# A nanobody on the RCK N-terminal domain: interface notes

## The target and its site

The target is an RCK N-terminal domain-containing protein, and the chain used here may be only one domain of it. RCK domains are best known as regulatory domains of potassium channels and transporters.

Target sequence: MIAIFTVGADEIRIKQMEKIAEAWGFAGKYMDSKILLNDAKKKRFNSVLVMDQEALDDNAKMELKNLGIEIIDFRNKKVLEKKIL

The site combines helix, strand and loop. Helices supply E18, K19, E22, I35, N38, D39 and K42; strands supply G28, K29 and Y30; loops supply M1, F26, A27, M31, R44 and F45. It is a mixed surface, with greasy patches around M1, F26, A27 and I35 and charges of both signs close by.

The binder is a nanobody, a single antibody domain of 124 residues, numbered here sequentially along the chain rather than by an antibody scheme.

Starting sequence: QVQLQESGGGLVQAGESLRLSCAASGGTLSSYAMGWFRQAPGKEREFVASINWSGDSTYAMDFVKGRFTISRDNSKNTLYLQMNSLKPEDTAVYYCAAGDFDGVPVSRSLYDYWGQGTQVTVSS

Folding the sequences together gives this model.
């Protein structure tokens, strides 16, 4: 399952991110990194879709990595093509 | 162990409003994310809306946006769904659910406690 982190995304991009998450098992939508990290520690999703990597600060990225959670950049076409299919 | 019971369902005409309630017993809702799901005859149970533990963040599916409002009153240990501008396609059994999440979970697999459901029937 995948969560989406919508900071920095407009309404059109958020809807595109939601469509991607639906194909993967949509865990939930987050706009706060502390709330995202608290739920990530429950280990019921393994990926987070972000608008770009700068949407998460370095501490948040490190904590997600330590939890074994993949950070997927919405703008990385190669990764998105793999995940969508 | 938390137990959930929906109420407020019934028969209404298209364009009317209805408010569903979900009361909890055996535990407090204040530590749970809450959601509403619905199931029409012959269909799978589908997500409608969710609300975080404090009630300050919500998420709703596009098919109900602008018509349905999820809310909660932690002092009354109760979840609500205000349903406005009801349509015949809103006819379903409505379920409340609770999950151990700080955010607003969407997938039904993230909800651990479920009510028995309340029937909503919207006639033309």
């Amino acid at each position: 399952m995948i969560a989406i982190f919508t900071v920095g995304a407009d309404e059109i991009r958020i809807k595109q991110m939601e469509k991607i998450a639906e194909a993967w098992g949509f865990a939930g939508k987050y706009m706060d990194s502390k709330i995202l990290l608290n739920d990530a520690k429950k280990k019921r999703f393994n990926s987070v879709l972000v608008m770009d990597q700068e949407a998460l600060d370095d501490n948040a990225k490190m904590e997600l990595k330590n939890l074994g959670i993949e950070i997927i950049d919405f703008r990385n076409k190669k990764v998105l093509e793999k995940k969508i299919l | 162990q938390v137990q959930l019971q929906e109420s407020g369902g019934g028969l209404v005409q298209a364009g009317e409003s209805l408010r569903l309630s979900c009361a909890a017993s055996g535990g407090t809702l204040s530590s749970y994310a809450m959601g509403w799901f619905r199931q029409a005859p012959g269909k799978e149970r589908e997500f409608v809306a969710s609300i975080n533990w404090s009630g300050d963040s919500t998420y709703a599916m596009d098919f109900v946006k602008g018509r349905f409002t999820i809310s909660r009153d932690n002092s009354k240990n109760t979840l609500y769904l205000q349903m406005n501008s009801l349509k015949p396609e809103d006819t379903a059994v409505y379920y409340c659910a609770a999950g151990d999440f700080d955010g607003v979970p969407v997938s039904r697999s993230l909800y651990d406690y479920w009510g028995q459901g309340t029937q909503v029937t919207v006639s033309s």

In the starting model, the long CDR3 loop does most of the work. Its residues 100 to 103 lie near the target's D39 and K42, V106 and S107 pair backbone to backbone with A27 and F26, and L110 and D112 meet R44. From CDR2, Y59 reaches E18, F26 and K29. Both the structures and the binding outcomes on this page come from computation; no experiment stands behind them.

Each step below changes the parent sequence, meaning the best design so far, and is compared with it.

## G103 and Y59, facing D39 and E18

Step 1 is the substitution G103Y. G103 sits in CDR3, where its backbone hydrogen-bonds to the target's D39. Computed binding goes down by a large margin, so the parent sequence is unchanged. The model gives no reliable placement for Y103, so its contacts can't be read. A likely reason is size: glycine has no side chain, and tyrosine brings a large one into a spot already close to the target.

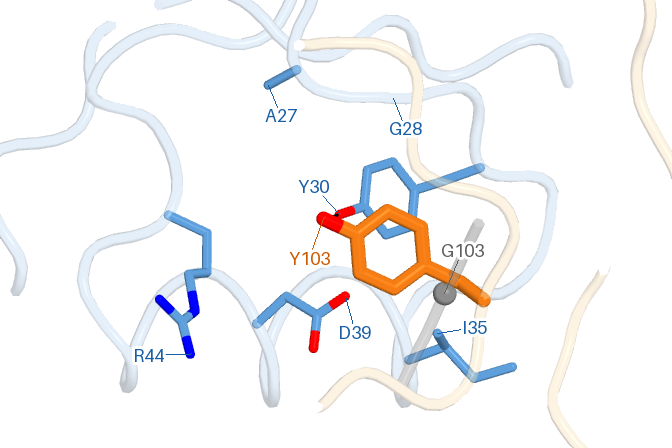
Close-up of G103Y, with the old side chain in gray, the new one in orange and target residues including Y30, I35 and D39 in blue. These views use one predicted model apiece and draw its polar contacts as dashes; some don't hold up in repeat predictions, and the text doesn't count them.

Step 2 is Y59W, in CDR2. The parent's Y59 hydrogen-bonds to the target's E18 and lies against E18, F26 and K29. The substitution is predicted to impair binding, plainly though not drastically, and Y59 stays. The position of W59 is too uncertain to interpret. Tryptophan is also aromatic, but it is bulkier and lacks tyrosine's hydroxyl, and either difference may matter beside E18.

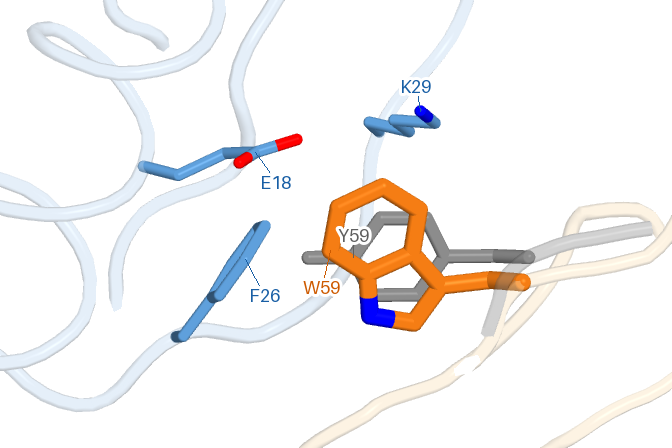
Close-up of Y59W beside the target's E18, F26 and K29.

## Position 105 and its neighbors, beside A27

Step 3 pairs P105F with R108K, both in CDR3. P105 makes only slight contact with the target's A27, and R108 has no lasting contact with the target. Together they are expected to hurt binding badly, and neither is carried forward. The model is unsure where both new side chains go. Since R108K keeps the positive charge, the large ring at 105 is the more obvious suspect, but the pair can't be separated.

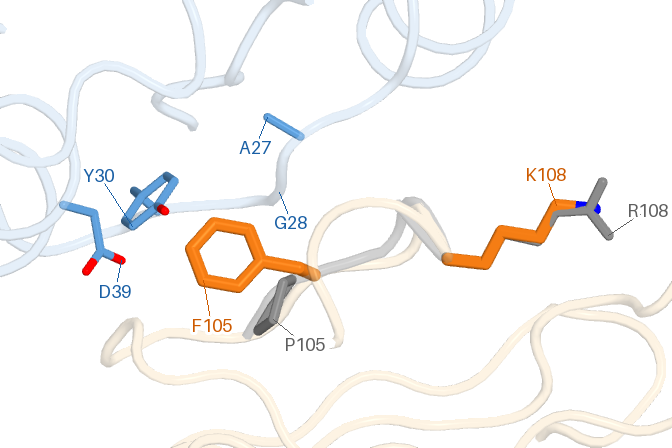
Close-up of P105F and R108K, laid onto the earlier design's pose, with the target's A27, G28, Y30 and D39.

Step 4 pairs F101S with P105W. In the parent sequence, F101 covers the target's D39, R44 and F45, while P105 still grazes A27. Computed binding goes down clearly, and the parent sequence stays as it is. Neither new residue has a trustworthy placement. Serine is small and polar, so losing the phenylalanine ring probably costs nonpolar contact, although the tryptophan at 105 may share the blame.

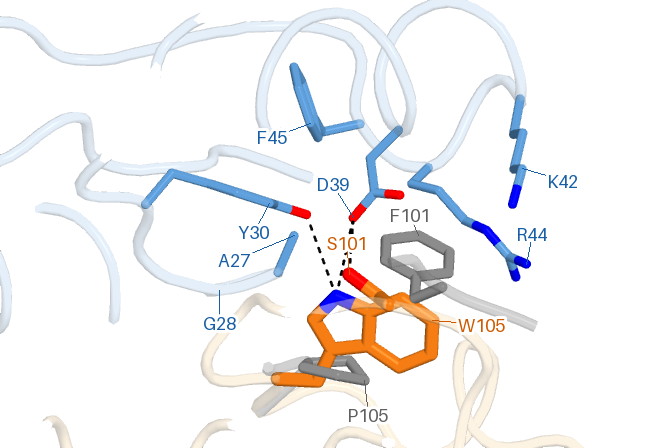
Close-up of F101S and P105W, with the target's A27, D39, K42, R44 and F45 among the residues drawn.

Step 5 is P105L alone, at the same proline near A27. This substitution is predicted to improve binding, and L105 joins the parent sequence. The leucine makes light contact with the target's A27, G28 and Y30. Elsewhere, V104 gains a backbone-to-backbone hydrogen bond with K29, and the binder's D62, just after CDR2, forms a salt bridge with K15, though K65 now sits near that same lysine with like charge. F101 loses its contact with F45, and D102 its salt bridge with K42. The gain may come partly from leucine offering more nonpolar surface than proline without the bulk of an aromatic ring.

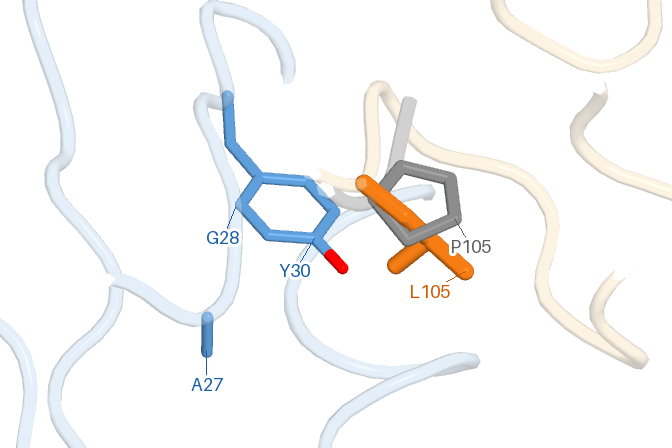
Close-up of P105L beside the target's A27, G28 and Y30.

## From Y59 across to the R44 end

Step 6 pairs Y59H with D112Y. In the new parent sequence, Y59 lies against the target's E18 and F26, and D112, near the end of CDR3, forms a salt bridge with R44. The pair is expected to hurt binding severely, so both original residues remain. No dependable contacts can be read for H59 or Y112. One plausible cost is electrostatic, because tyrosine can't replace aspartate's negative charge opposite R44, but the histidine may contribute as well.

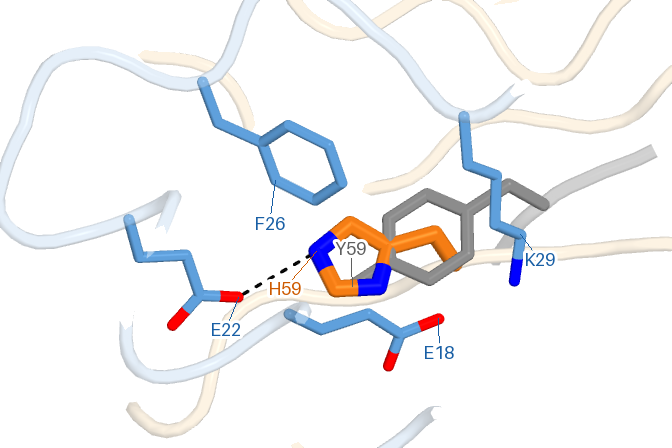
Close-up of Y59H, with the target's E18, E22, F26 and K29.

Step 7 is L110Y. L110 is a CDR3 residue resting on the target's M1, A27 and the side of R44. Computed binding drops a long way, and L110 is retained. The modelled position of Y110 is not reliable. Tyrosine is larger and more polar than leucine, which may suit this mostly greasy pocket poorly.

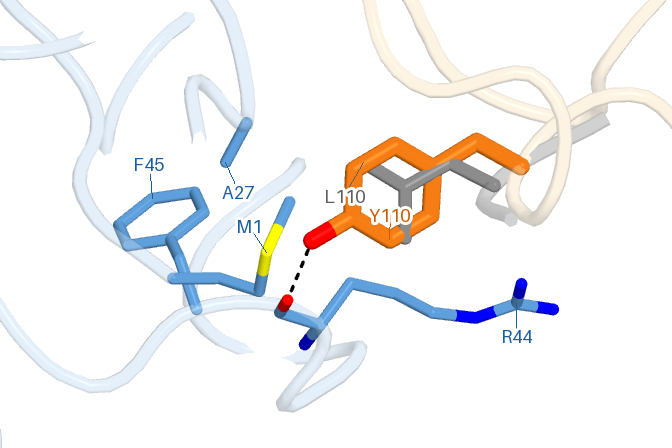
Close-up of L110Y, with the target's M1, A27, R44 and F45.

Step 8 pairs D100Y with F101L. D100 forms a salt bridge with the target's K42 and also hydrogen-bonds to it through its backbone; F101 now lies over D39, K42 and R44. Together the changes are predicted to impair binding strongly, and the parent sequence does not move. The model commits to no clear position for either residue. D100Y removes the charge that pairs with K42, a probable loss, while F101L gives up an aromatic ring; the step doesn't show which matters more.

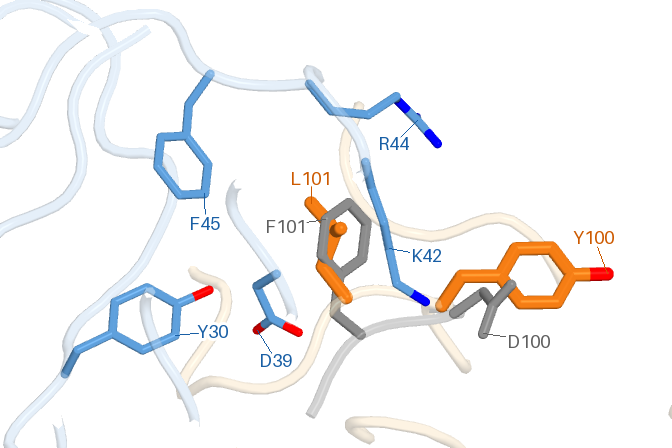
Close-up of D100Y and F101L, laid onto the earlier design's pose, with the target's D39, K42, R44 and F45 among the residues drawn.

Step 9 pairs Y59F with G103L. Y59 contacts the target's E18 and F26, and the backbone of G103 hydrogen-bonds to D39. This combination is expected to hurt badly, and neither substitution is kept. Both new side chains are placed without confidence. Y59F removes only a hydroxyl, whereas G103L adds a whole side chain at a glycine, so crowding at 103 is a reasonable guess but not a demonstrated cause.

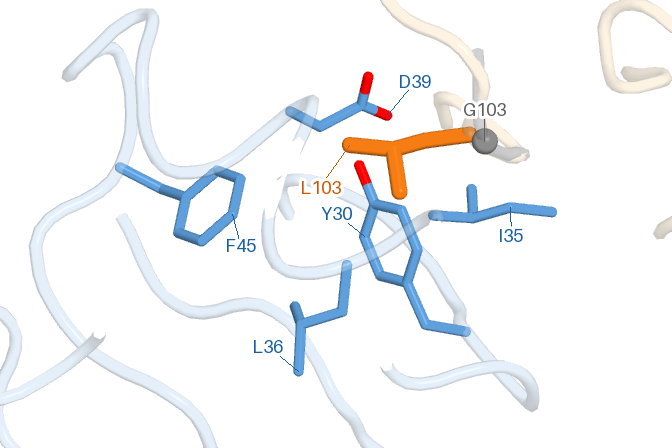
Close-up of G103L, laid onto the earlier design's pose, with the target's Y30, I35, L36, D39 and F45.

## Positions 102 and 101, along the I35 to R44 helix end

Step 10 is D102L. D102 hydrogen-bonds to the target's D39 through its backbone, while its negative side chain sits near D39's own negative charge. Computed binding goes up, and L102 enters the parent sequence. The backbone bond to D39 survives, and the leucine now rests on I35 and N38. The salt bridge between D112 and R44 disappears from this model. Removing a like charge and adding nonpolar contact with I35 together offer a likely explanation.

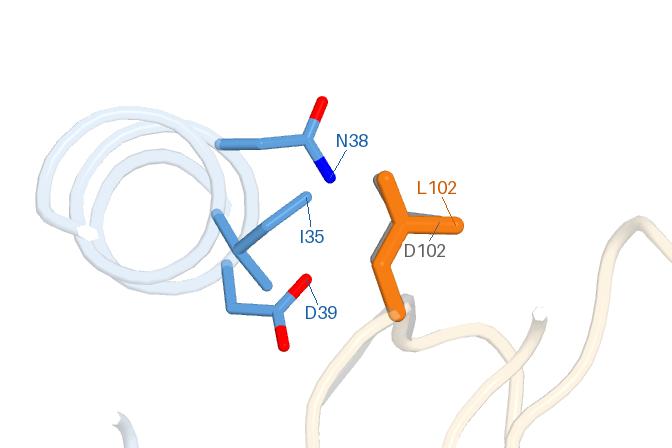
Close-up of D102L beside the target's I35, N38 and D39.

Step 11 is F101E. Next door to the new leucine, F101 still covers the target's D39, K42 and R44. The substitution is predicted to impair binding by a large margin, so phenylalanine stays. E101 has no well-defined place in the model. Glutamate could in principle attract K42 or R44, but it gives up the greasy ring and adds a negative charge near D39, which probably outweighs that.

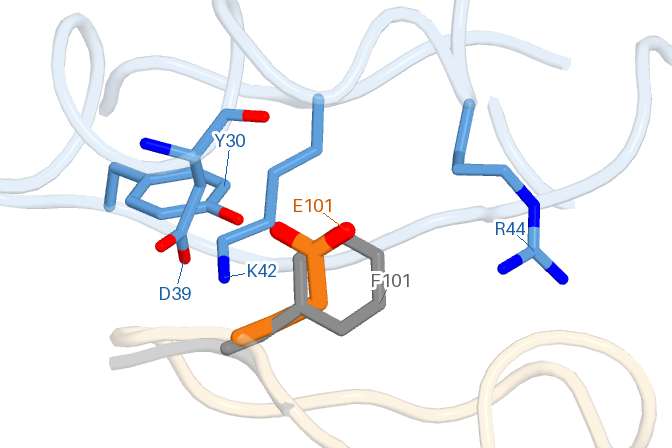
Close-up of F101E, laid onto the earlier design's pose, with the target's Y30, D39, K42 and R44.

Step 12 is F101H, starting from the same phenylalanine and the same contacts with D39, K42 and R44. It too is expected to hurt severely, and F101 remains in the parent sequence. Again, the new side chain can't be located with confidence. Histidine keeps an aromatic ring, but a smaller and more polar one, so aromaticity by itself seems not to be enough here.

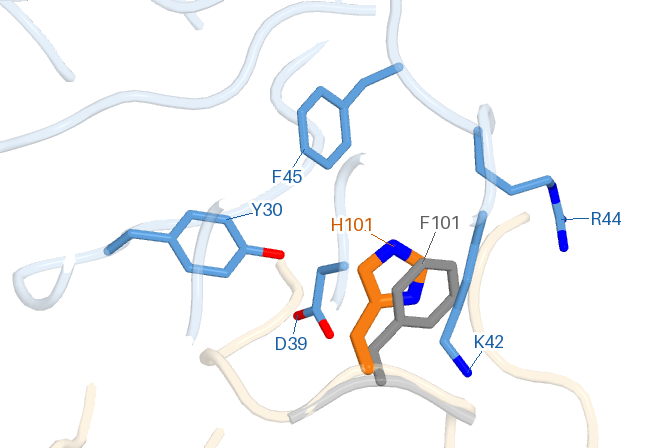
Close-up of F101H, laid onto the earlier design's pose, with the target's D39, K42, R44 and F45 among the residues drawn.

## Position 110 over M1 and A27, with CDR2 at the edge

Step 13 pairs S57A with L110F. S57, in CDR2, just reaches the target's M31, and L110 rests on M1, A27 and R44. Computed binding falls sharply, and both substitutions are dropped. F110 covers the same three residues as leucine did, and A57 still touches M31 lightly. D62 gains a salt bridge with K19 and V104 a contact with K29, while S107 loses a backbone-to-backbone hydrogen bond with A27. These contacts don't clearly account for so large a drop.

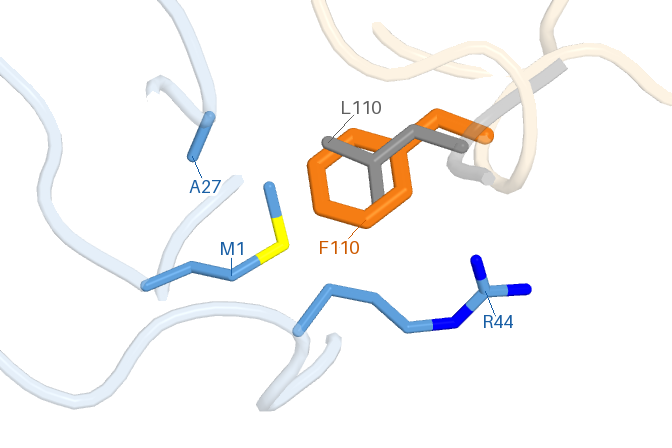
Close-up of L110F beside the target's M1, A27 and R44.

Step 14 pairs W53V with L110F. W53 is a CDR2 residue at the rim, with slight contact to the target's I35; L110 is as before. The pair is predicted to impair binding, less drastically than the previous one, and the parent sequence holds. V53 has no steady contact with the target, and F110 again covers M1, A27 and R44. D62 pairs with K19 and K65 with E18, and V104 reaches K29, but the S107 bond to A27 is lost. New salt bridges evidently don't guarantee a better prediction, and the contacts leave the decline unexplained.

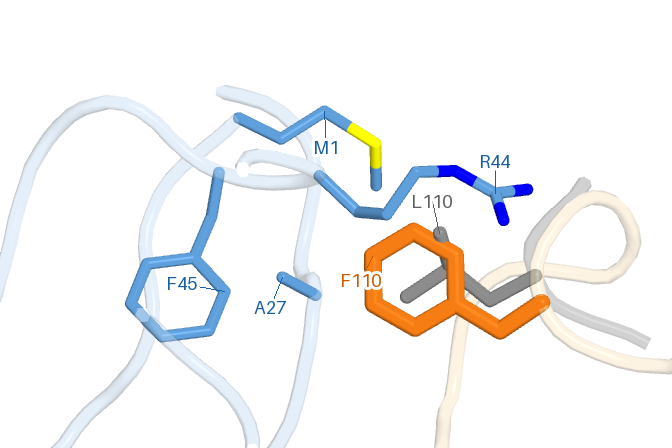
Close-up of L110F, with the target's M1, A27, R44 and F45.

Step 15 pairs W53V with L110M, again replacing the rim tryptophan and the leucine over M1, A27 and R44. This time the change is expected to help, and V53 and M110 both enter the parent sequence. V53 makes no steady contact, while M110 keeps all three of leucine's. The salt bridge between D112 and R44 returns, and the S107 bond to A27 is lost. With V53 common to both steps, methionine is favored over phenylalanine at 110, perhaps because it is nonpolar without a rigid ring. How much W53V contributes is unresolved.

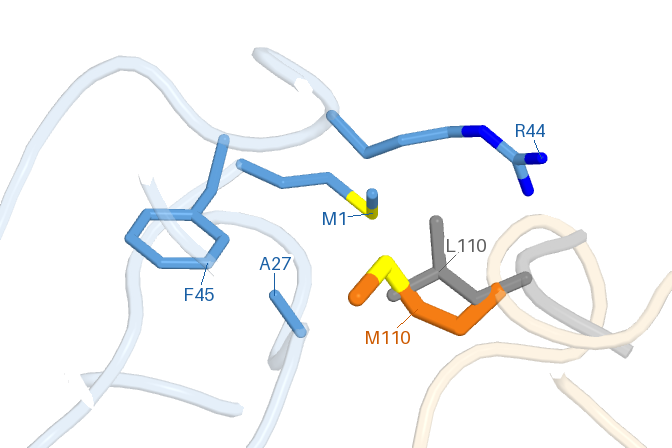
Close-up of L110M, with the target's M1, A27, R44 and F45.

## S57, D112, L102 and G103 in the updated interface

Step 16 is S57A alone, at the CDR2 serine that grazes the target's M31. Computed binding is essentially unchanged, and the parent sequence keeps S57. The alanine loses even that slight contact. Since so little touches the target here to begin with, a small change in side chain probably has little to disturb.

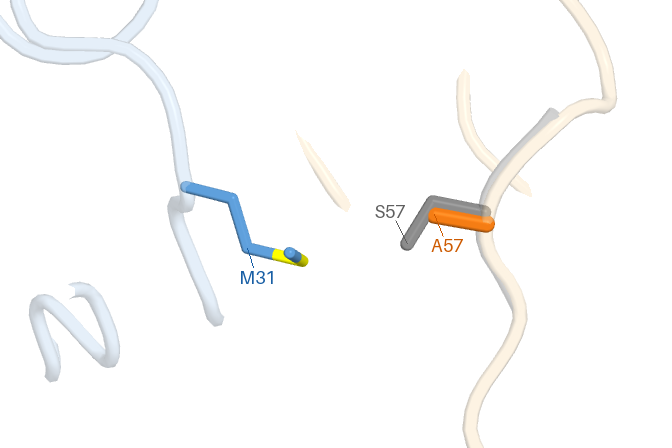
Close-up of S57A near the target's M31.

Step 17 is D112S. D112 holds the regained salt bridge with the target's R44. The substitution is predicted to impair binding heavily, and the aspartate stays. S112 makes no lasting contact, and M110 also loses its contacts with M1 and A27. Serine has no charge to pair with R44, which likely explains part of the loss; the disturbance at M110 may add to it.

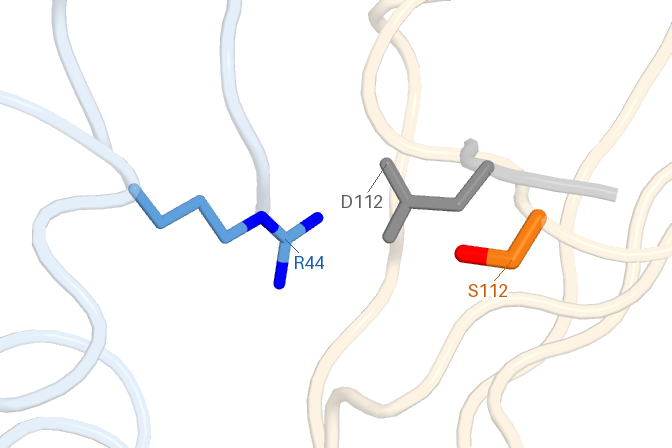
Close-up of D112S beside the target's R44.

Step 18 is L102V. L102 now rests on the target's N38 while its backbone hydrogen-bonds to D39. Computed binding goes down plainly, and leucine is retained. V102 keeps the backbone bond and touches I35, but loses N38; M110 picks up a contact with F45. Valine is shorter than leucine, so it may simply fill this spot less well.

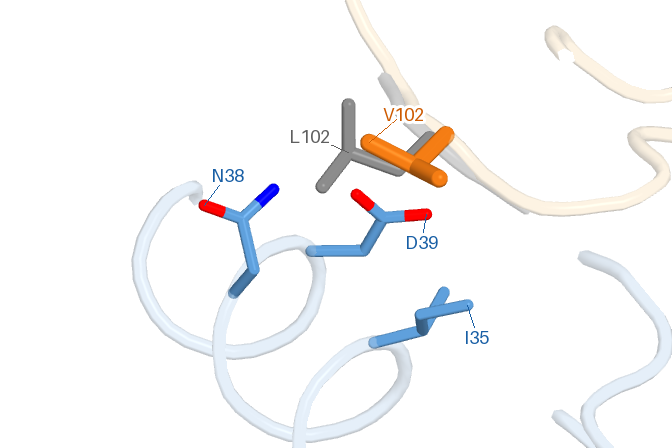
Close-up of L102V beside the target's I35, N38 and D39.

Step 19 is G103R, at the glycine whose backbone bonds to the target's D39. It is expected to hurt greatly, and G103 stays. The model can't settle where the arginine goes. Its positive charge might seem suited to D39, yet the prediction is still poor, which is consistent with a lack of room for a side chain.

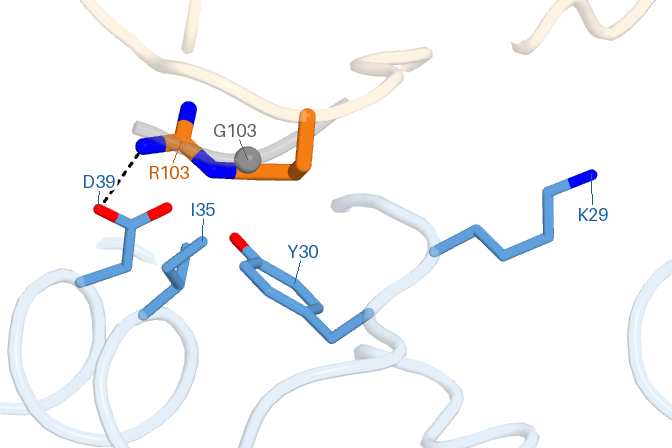
Close-up of G103R, with the target's K29, Y30, I35 and D39.

The overall best is therefore the parent sequence left by step 15, carrying W53V, D102L, P105L and L110M. Its computed binding is far better than that of the starting design, though its modelled interface is only moderately confident.

Final sequence: QVQLQESGGGLVQAGESLRLSCAASGGTLSSYAMGWFRQAPGKEREFVASINVSGDSTYAMDFVKGRFTISRDNSKNTLYLQMNSLKPEDTAVYYCAAGDFLGVLVSRSMYDYWGQGTQVTVSS

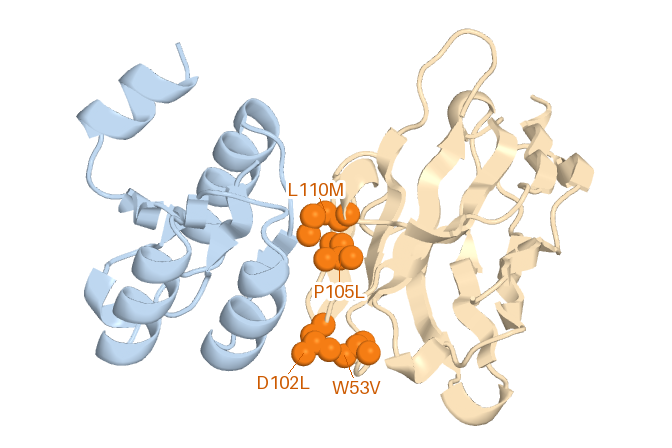
The whole final complex, with the target in pale blue, the binder in pale orange and the side chains that differ from the start as orange spheres.

## What this target wants from a binder

The predictions favor a CDR3-led interface that places nonpolar side chains on the greasy patches and negative charges opposite the target's lysines and arginine.

At 101, phenylalanine is the residue to keep over D39, K42 and R44. Glutamate and histidine each fail alone in the predictions, and serine and leucine do poorly in pairs. At 102, leucine is favored over both aspartate and the shorter valine. At 103, glycine looks close to essential: tyrosine and arginine are each predicted to be very harmful, and leucine fares badly alongside Y59F.

Position 105 favors leucine over proline; phenylalanine and tryptophan do poorly there, though only in company with other changes. Position 110 wants a nonpolar side chain. Tyrosine is strongly disfavored, and methionine does better than phenylalanine when V53 is present, but its edge over leucine is not isolated from W53V.

For charge, D112 opposite R44 is worth keeping in the final design, even though that salt bridge is missing from some intermediate models. D100 opposite K42 looks valuable too, on thinner evidence, since its only replacement came with F101L. In CDR2, tyrosine at 59 is the safest choice beside E18 and F26: tryptophan is worse alone, and histidine and phenylalanine appear only in failing pairs. S57 tolerates alanine.

The main things to avoid are side chains at 103, polar or charged replacements for F101, and loss of the negative charge at 112. A contact count is a poor guide by itself, because the phenylalanine variants at 110 keep their contacts and are still predicted to bind less well.